Biochemist: How does an antibody grip a loop-rich surface crowded with glutamates, where burying an unpaired charge is costly? The target is a DUF2849 domain-containing protein from Neokomagataea.

Target sequence: MKRALRVGAGEGVVITANRLLDGAIVWLAADDIWLTRMQRANVFEPEAAVERVSALQSRAQSDGVVGIYEIAVRPEETGPMPVTMRERIRAFGPTVHPQFAYTAQEGVGA

Starting antibody Fv: VH: EVQLVQSGRGLVRPGGSLRLSCAASGFTFSDYAMSWVRQGPGMGLEWVSTISTSGRDIYYVDSVKGRFTISRDNSKDTLFLHMTSLRAEDTAVYYCAKNLFLNSPFQLFSSWGQGTLVTVSS VL: DIVMTQSPSTLSASVGDRVTITCRASQSISNSSAWYQQKPGKAPKLLMYKVSTLHTGVPSRFSGSGSGTEFTLTISSLQTDDFATYYCQKSKYLNGTFGPGTKVEIK

Modelled complex:
């Protein structure tokens, strides 16, 4: 379980895990429920996520999740976009519609 | 249409308290972080506070920590700012604002209320 | 503690003019700039963010450019509706900072 996360300017943090029952990838939403859709993941200010991950470790068994960790995202109007390719593939699969590819993370002018 | 309708003006002495409200309509209030931004007389804009969708994560500018409390009631689509220990430098128009990004406290303010003048004067 | 400055502080122009407003940050803010328009007695209105991404409903005559420490807002052909004060912003999760504003007056 890795804790060393670099978060760039304009980036936020979401919290993710695997559901124990079926191995599904889940993201922490508002109200501390775990959902399978990343679009509804709660985006944290980077420093705030550290305390939340620590608290969630004590709840992991009752929540039925394993491997709780944080990832860097860029917030979007439709939901957060993971910064790294590894986490984009984890969230959206290896081939997604072009609107989910790297376009949202570049921050270049339209 | 997104609308944010704020409580009326307040006049209070230094050390006093005041509670502002902001009623939201035209969007799913519980899906967005909400913020307060203030503007002093003839001054620029200053972010004051942001509250997450559920109310569990709360952020303040340093100058108001311990004095101001942001809260929300998602069943009534209403945002609040409870201000205590008010000082002359808190005199400003206070705007409630909807944060732009879904489920994110990122400081971009897509919709604004009409503003509430708060005057702190002896 | 990043200071945002704007130039000019006041600008007079005619309908149809190309207008450019500059925002400078004391340290790099990468691409985390935004612009707001405020008319007298009204709340600010978000124009654009991430340097050049127009917010919904903003006319295409508004554009943005820059990176790092210097950002510009350009109005390609000034309209009477564009008379206002324009604020740049360093947008962040915490302690975002606004510039002092640029007042655009119609000549």
């Amino acid at each position: 379980m890795k804790r060393a996360l670099r978060v760039g300017a304009g980036e936020g943090v979401v919290i993710t895990a695997n559901r124990l029952l079926d191995g599904a990838i889940v993201w922490l939403a508002a109200d501390d429920i775990w959902l399978t859709r990343m679009q509804r993941a709660n985006v944290f200010e980077p420093e705030a996520a550290v305390e939340r991950v620590s608290a969630l470790q004590s709840r992991a068994q009752s929540d039925g999740v394993v491997g709780i960790y944080e990832i860097a995202v860029r917030p979007e109007e439709t939901g957060p976009m993971p910064v790294t390719m590894r986490e984009r593939i984890r969230a959206f699969g290896p081939t997604v519609h072009p609107q989910f590819a790297y376009t949202a993370q570049e921050g270049v002018g339209a | 249409e997104v609308q944010l309708v704020q409580s009326g003006r307040g006049l209070v002495r230094p050390g006093g308290s005041l509670r502002l409200s902001c009623a939201a309509s035209g969007f799913t209030f519980s899906d967005y972080a909400m913020s307060w931004v203030r503007q002093g007389p003839g001054m620029g804009l200053e972010w004051v506070s942001t509250i997450s969708t559920s109310g569990r994560d709360i952020y303040y500018v340093d100058s108001v920590k311990g004095r101001f409390t942001i809260s929300r009631d998602n069943s009534k689509d209403t945002l609040f700012l409870h201000m205590t220990s008010l000082r002359a430098e808190d005199t400003a128009v206070y705007y409630c604002a909807k944060n732009l990004f879904l489920n994110s406290p990122f400081q971009l303010f897509s919709s604004w209320g009409q503003g509430t003048l708060v005057t702190v004067s002896s | 503690d990043i200071v945002m400055t704007q130039s000019p502080s006041t600008l007079s122009a005619s309908v149809g003019d190309r207008v450019t407003i500059t925002c400078r940050a004391s340290q790099s803010i990468s691409n985390s700039s935004a612009w707001y328009q405020q008319k007298p007695g009204k709340a600010p209105k978000l124009l654009m963010y991430k340097v050049s991404t127009l917010h919904t409903g903003v006319p295409s005559r508004f554009s943005g450019s820059g990176s790092g420490t210097e950002f510009t807002l350009t109005i390609s052909s000034l309209q009477t509706d564009d008379f206002a004060t324009y604020y740049c912003q360093k947008s962040k999760y915490l302690n975002g900072t606004f510039g002092p504003g640029t007042k655009v007056e119609i000549k």

Structural biologist: It needs nonpolar packing alongside well-placed polar partners. All structures and outcomes here are computed, not measured. H: and L: mark the antibody's heavy and light chains, each numbered sequentially; unprefixed residues are the target's. Each design is compared with the baseline, the best so far, and supplants it only by ranking better.

Biochemist: What do H:D57→W, H:F106→N, L:K50→M and L:K92→W do together?

Structural biologist: H:D57 packs against F44 and pairs with R52, H:F106 meets G10, L:K50 grazes P75 and E76, and L:K92 has no steady contact. The design ranks far worse. No reliable pose emerges, so the cause is unclear.

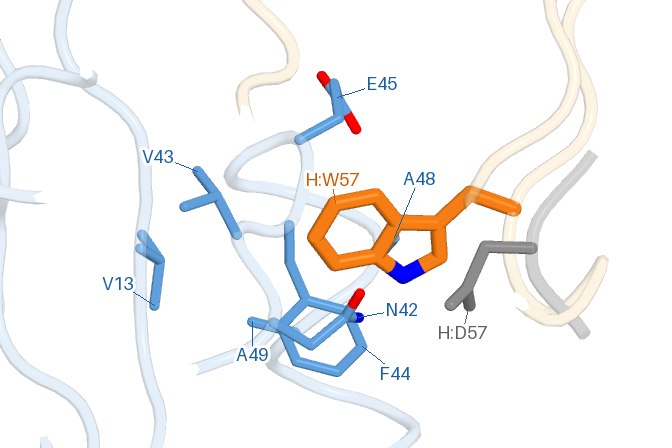
H:D57→W overlaid on the baseline pose near F44 and E45, with the old side chain gray, the new orange and the target blue. Here and below, any dashes link polar atoms that lie close in one sampled model; the text follows the consensus of the predictions, so the two can differ.

Biochemist: And L:Y93→R alone?

Structural biologist: This CDR-L3 tyrosine lies against E11, G12, V43, E45 and P46, and hydrogen-bonds to the G12 backbone. Predicted affinity decreases. Arginine keeps only E45, which H:Y59 loses, while H:F106 gains E11. Opposite charge apparently cannot substitute for the ring's broad packing.

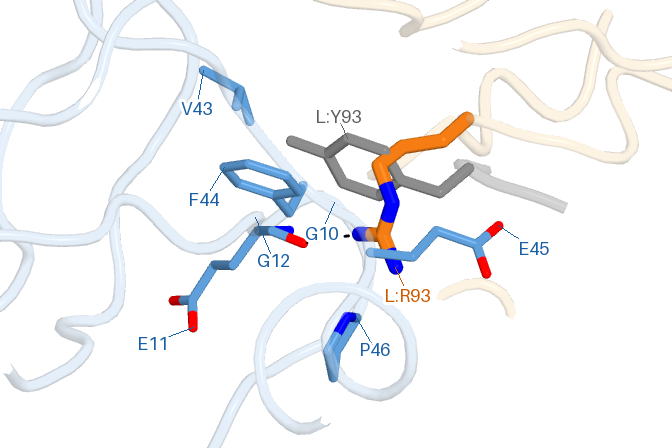
L:Y93→R beside E11, V43 and E45.

Biochemist: What about H:D31→E, H:Y59→N, H:N103→Y and L:Y49→R?

Structural biologist: The original residues respectively form a salt bridge with R40, rest on E45, bond backbone to backbone with V43, and hydrogen-bond to E77. The set is predicted to weaken binding greatly. Without a dependable pose, no single replacement can be blamed.

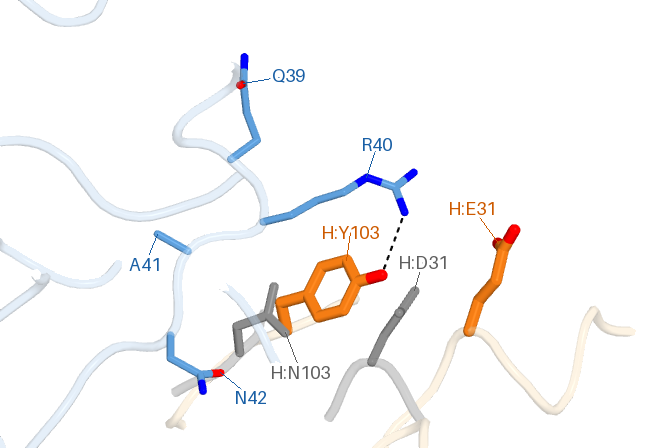
H:N103→Y and H:D31→E near Q39 and R40.

Biochemist: Suppose we combine H:S54→G, L:V51→A, L:Y93→W and L:G96→P?

Structural biologist: Besides the tyrosine, only H:S54 has steady contacts, with A30 and D31. This ranks worse. H:G54 hardly reaches them, and tryptophan retains just E45 and P46, although H:N103 gains R40. The larger ring may fit poorly, but it isn't tested alone.

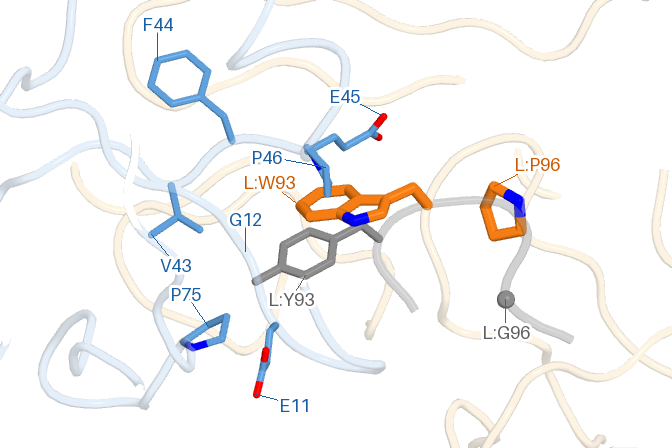
L:Y93→W and L:G96→P, with E45 and P46.

Biochemist: How do H:Y59→E, H:P105→I, L:S52→Q and L:Y93→F fare?

Structural biologist: Both tyrosines touch E45, H:P105 skims V43 and E45, and L:S52 has no regular partner. Predicted affinity decreases sharply, and the pose is uncertain. Glutamate might repel E45, and losing proline might loosen CDR-H3.

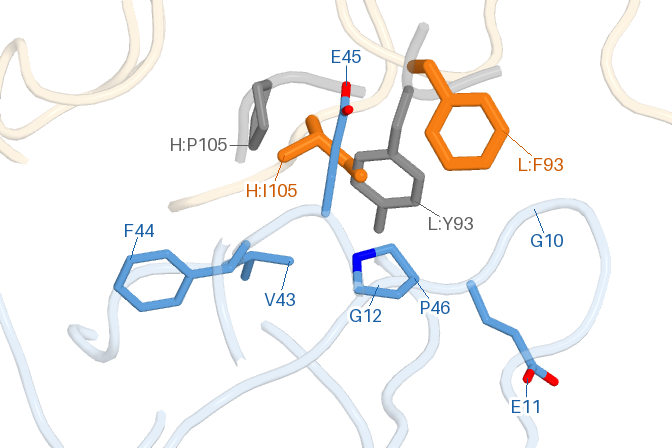
L:Y93→F and H:P105→I near V43 and E45.

Biochemist: And H:Y59→L with H:F106→W and L:S52→R?

Structural biologist: The heavy-chain rings sit against E45 and G10 respectively, while the serine makes no lasting contact. The combination is predicted to be very harmful. No trustworthy pose results; altered shape at either ring could be responsible.

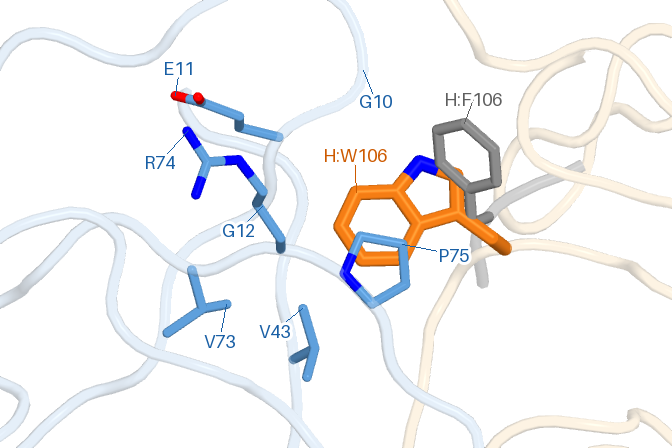
H:F106→W near G10 and P75.

Biochemist: What happens with H:D57→Q, H:L100→E and H:P105→V?

Structural biologist: The aspartate contacts F44 and R52, the leucine leans on E77, and the proline brushes V43 and E45. The design ranks far worse, with no convincing placement. Putting a carboxylate beside E77 is one plausible cost.

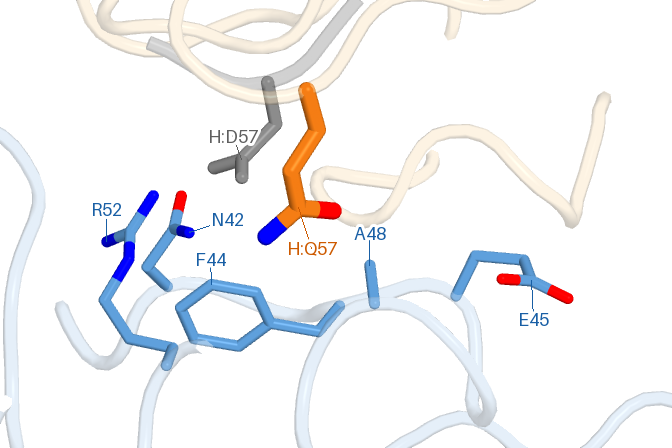
H:D57→Q overlaid on the baseline pose near F44 and R52.

Biochemist: Take H:A33→G, H:R56→G, L:S32→D and L:Y93→F.

Structural biologist: H:A33 has no steady partner. H:R56 packs against D31 and forms a salt bridge with D32, but lies near the like-charged R59. L:S32 grazes A9 and G10, and L:Y93 covers its usual patch. The set is predicted to be harmless, ranking about level, so the baseline stays. The D32 bridge and L:Y49's bond to E77 disappear, while L:D32 meets A9 and L:F93 reaches F44 and P75. Gains and losses may cancel.

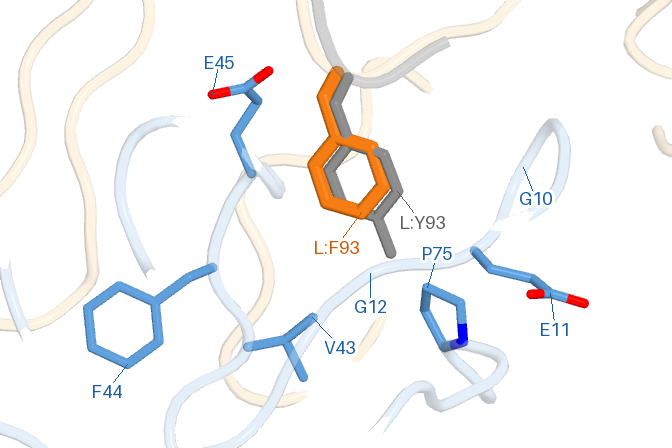
L:Y93→F among V43, F44 and P75.

Biochemist: What of H:Y59→E, H:F101→I, L:K50→Y and L:Y93→H?

Structural biologist: H:F101 lies along P75, E76 and E77, L:K50 lightly touches the same loop, and the tyrosines flank E45. These replacements are predicted to destabilize the complex severely. The pose is unresolved, though losing or shrinking several rings plausibly costs packing.

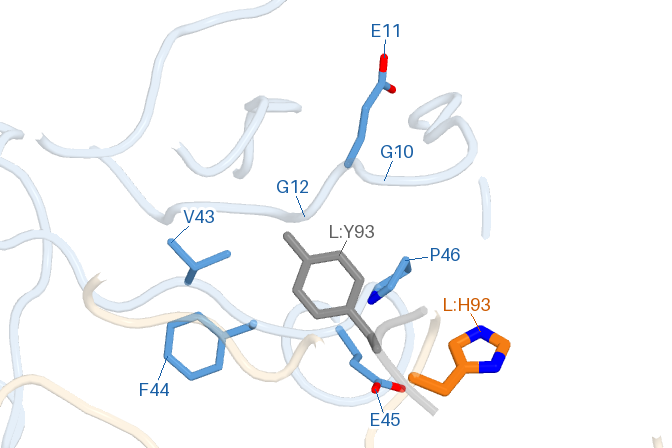
L:Y93→H near G12, V43 and E45.

Biochemist: And L:Y93→E by itself?

Structural biologist: The tyrosine's neighbours include E11 and E45. The design ranks far worse and has no credible pose. It probably suffers from both lost ring packing and repulsion between acids.

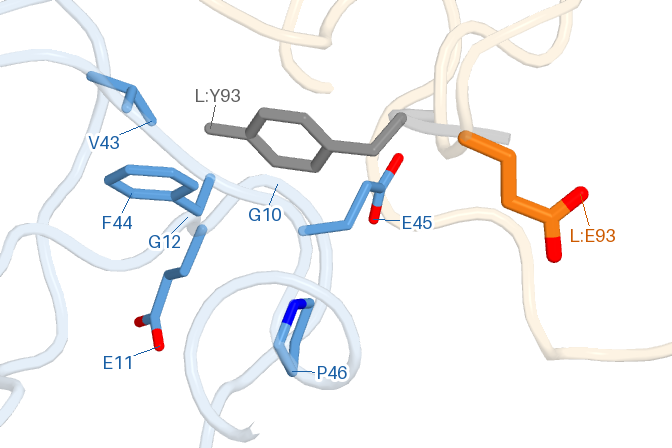
L:Y93→E near E11 and E45.

Biochemist: What does L:K92→I do?

Structural biologist: That lysine has no steady target contact. Predicted affinity decreases steeply, leaving no reliable pose. Contacts don't explain this; a bulky hydrophobic residue might disturb CDR-L3 and its neighbouring ring.

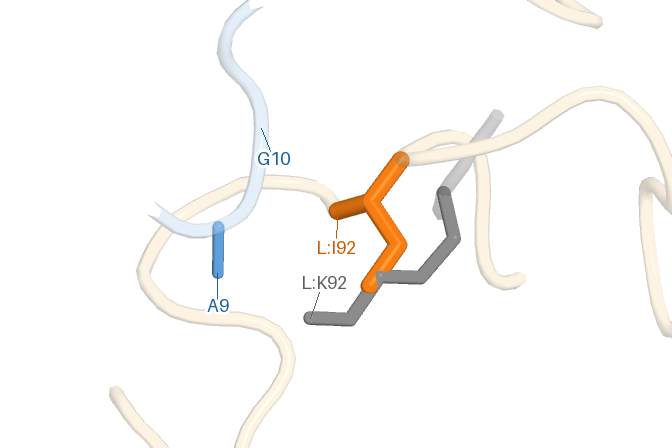
L:K92→I, with A9 and G10.

Biochemist: How about H:S104→W?

Structural biologist: This small CDR-H3 residue rests against V43. The replacement is predicted to weaken binding. Tryptophan keeps V43 and adds E11, G12, V73, R74, P75 and P80, but the pose shifts. H:R56 and H:N103 gain partners, while H:Y59 loses E45, and H:L100 and H:F101 lose E77. The bulk seems to displace more useful packing than it supplies.

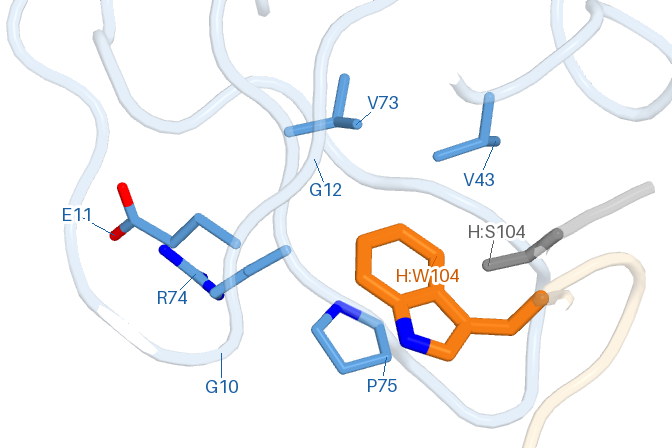
H:S104→W among V43, V73 and P75.

Biochemist: And H:T53→L, H:R56→N, H:F101→R and L:Y49→H?

Structural biologist: H:T53 skims A30 and N42, H:R56 pairs with D32, and the two rings engage the loop around E77. The design ranks far worse. With no dependable pose, I can only suspect that the acidic loop prefers those rings to added positive charge.

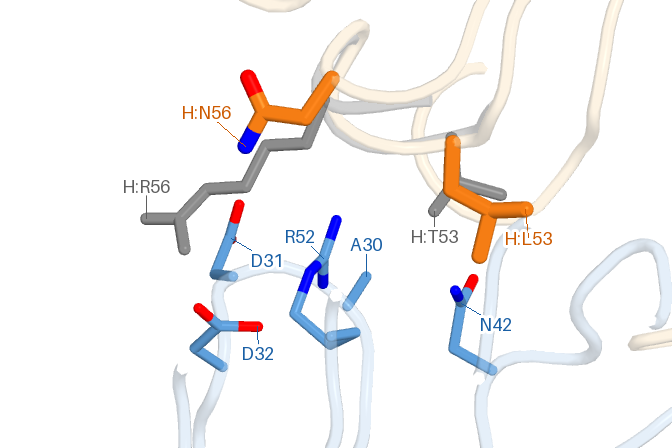
H:R56→N and H:T53→L overlaid on the baseline pose near A30, D32 and N42.

Biochemist: What does L:Y93→F do alone?

Structural biologist: It removes the hydroxyl from the tyrosine that bonds to G12 and packs across E11, V43, E45 and P46. Predicted affinity increases, making this the baseline. The hydrogen bond and P46 contact go, but the ring holds the rest and adds F44 and P75. It probably settles more snugly among these nonpolar groups, a benefit other replacements may have masked earlier.

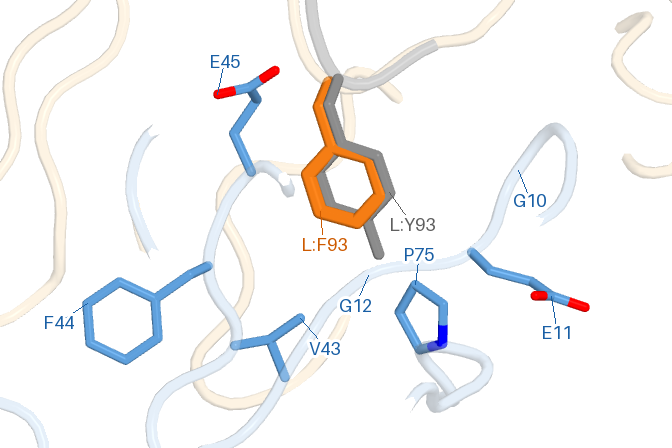
L:Y93→F beside V43, F44 and P75.

Biochemist: On that baseline, what about H:F101→Y, H:Q107→N, L:K92→S and L:L94→K?

Structural biologist: Only H:F101 has steady contacts, along P75, E76 and E77. The set is predicted to stabilize the complex, and all of it carries forward. H:Y101 keeps that packing, while L:K94 reaches E45 and forms a salt bridge with E47. H:D57 loses its bridge to R52. The new lysine is a plausible contributor, though not isolated.

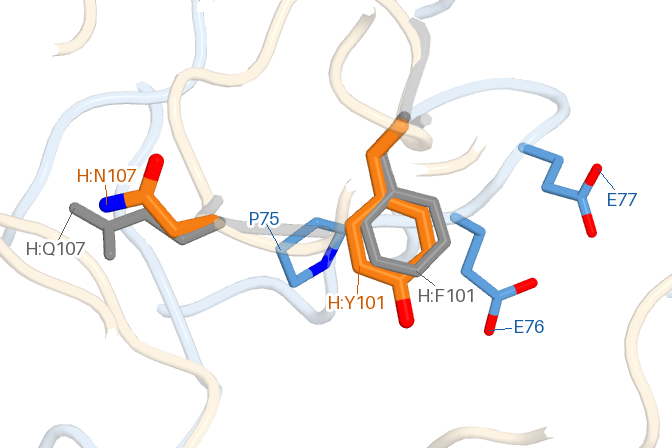
H:F101→Y and H:Q107→N, with P75, E76 and E77.

Biochemist: And adding H:N103→Q, L:N31→D and L:G96→P?

Structural biologist: H:N103 now packs against R40 and bonds to the Q39 and V43 backbones; the others have no regular partners. This ranks better and becomes the baseline. Glutamine keeps R40 and V43 but drops Q39, and L:D31 just grazes R74. Contacts hardly explain the gain. Proline might stiffen CDR-L3, though it also appeared in a design that ranked worse.

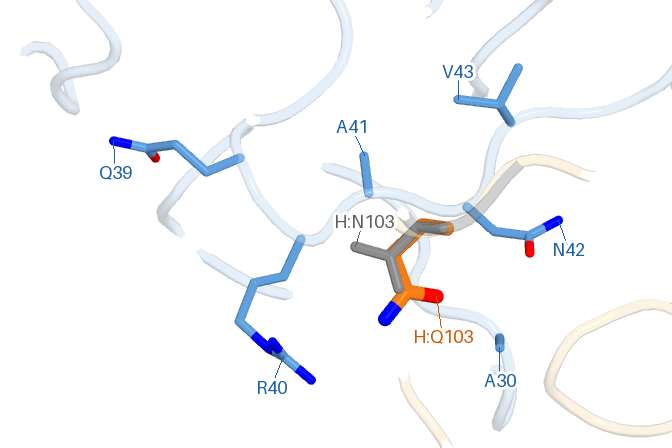
H:N103→Q beside Q39, R40 and V43.

Biochemist: What follows from H:T53→F, H:Q103→L and H:P105→W?

Structural biologist: The threonine skims A30 and N42, the glutamine holds R40 and V43, and the proline brushes V43. The set is predicted to weaken binding drastically, with no credible pose. Large rings may crowd these close approaches.

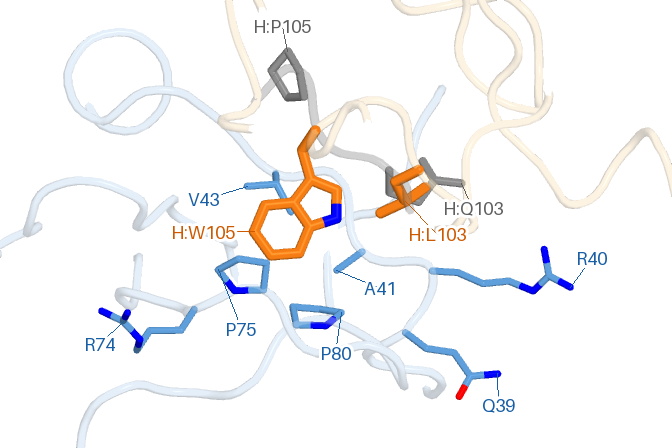
H:Q103→L and H:P105→W near R40, V43 and P75.

Biochemist: Which design is best overall?

Structural biologist: The one combining H:F101→Y, H:N103→Q, H:Q107→N, L:N31→D, L:K92→S, L:Y93→F, L:L94→K and L:G96→P. It ranks far better than the start, with a confidently predicted interface.

Its sequence: VH: EVQLVQSGRGLVRPGGSLRLSCAASGFTFSDYAMSWVRQGPGMGLEWVSTISTSGRDIYYVDSVKGRFTISRDNSKDTLFLHMTSLRAEDTAVYYCAKNLYLQSPFNLFSSWGQGTLVTVSS VL: DIVMTQSPSTLSASVGDRVTITCRASQSISDSSAWYQQKPGKAPKLLMYKVSTLHTGVPSRFSGSGSGTEFTLTISSLQTDDFATYYCQKSSFKNPTFGPGTKVEIK

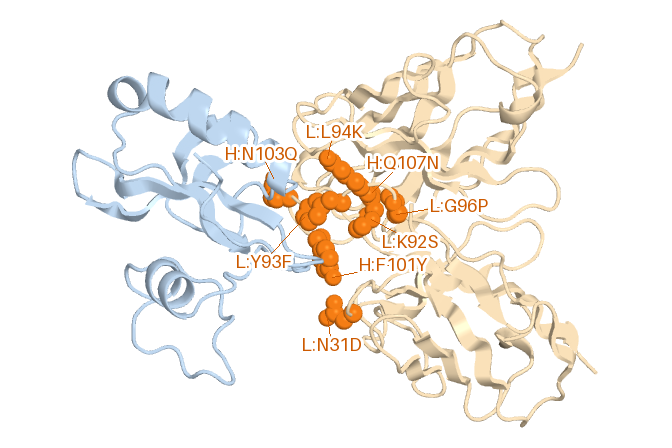
The whole final complex, with the target pale blue, the antibody pale orange and changed side chains as orange spheres.

Biochemist: So what does this target want?

Structural biologist: The predictions favor phenylalanine at L:93, against G12 and V43. They also favor keeping CDR-H3's fit: backbone bonds from H:Q103 to V43 and H:L102 to E76, a small residue at H:104, and rings at H:101 and H:106 against P75. H:Y59 and L:Y49 engage E45 and E77. Salt bridges complete the model: H:D31 with R40, H:R56 with D32, L:K50 with E76, and L:K94 with E45 and E47.

The predictions disfavor charge at L:93, tryptophan at H:104 and isoleucine at L:92. Every design replacing H:Y59 or H:P105 also ranks far worse, but always with other replacements, so that warning is less certain.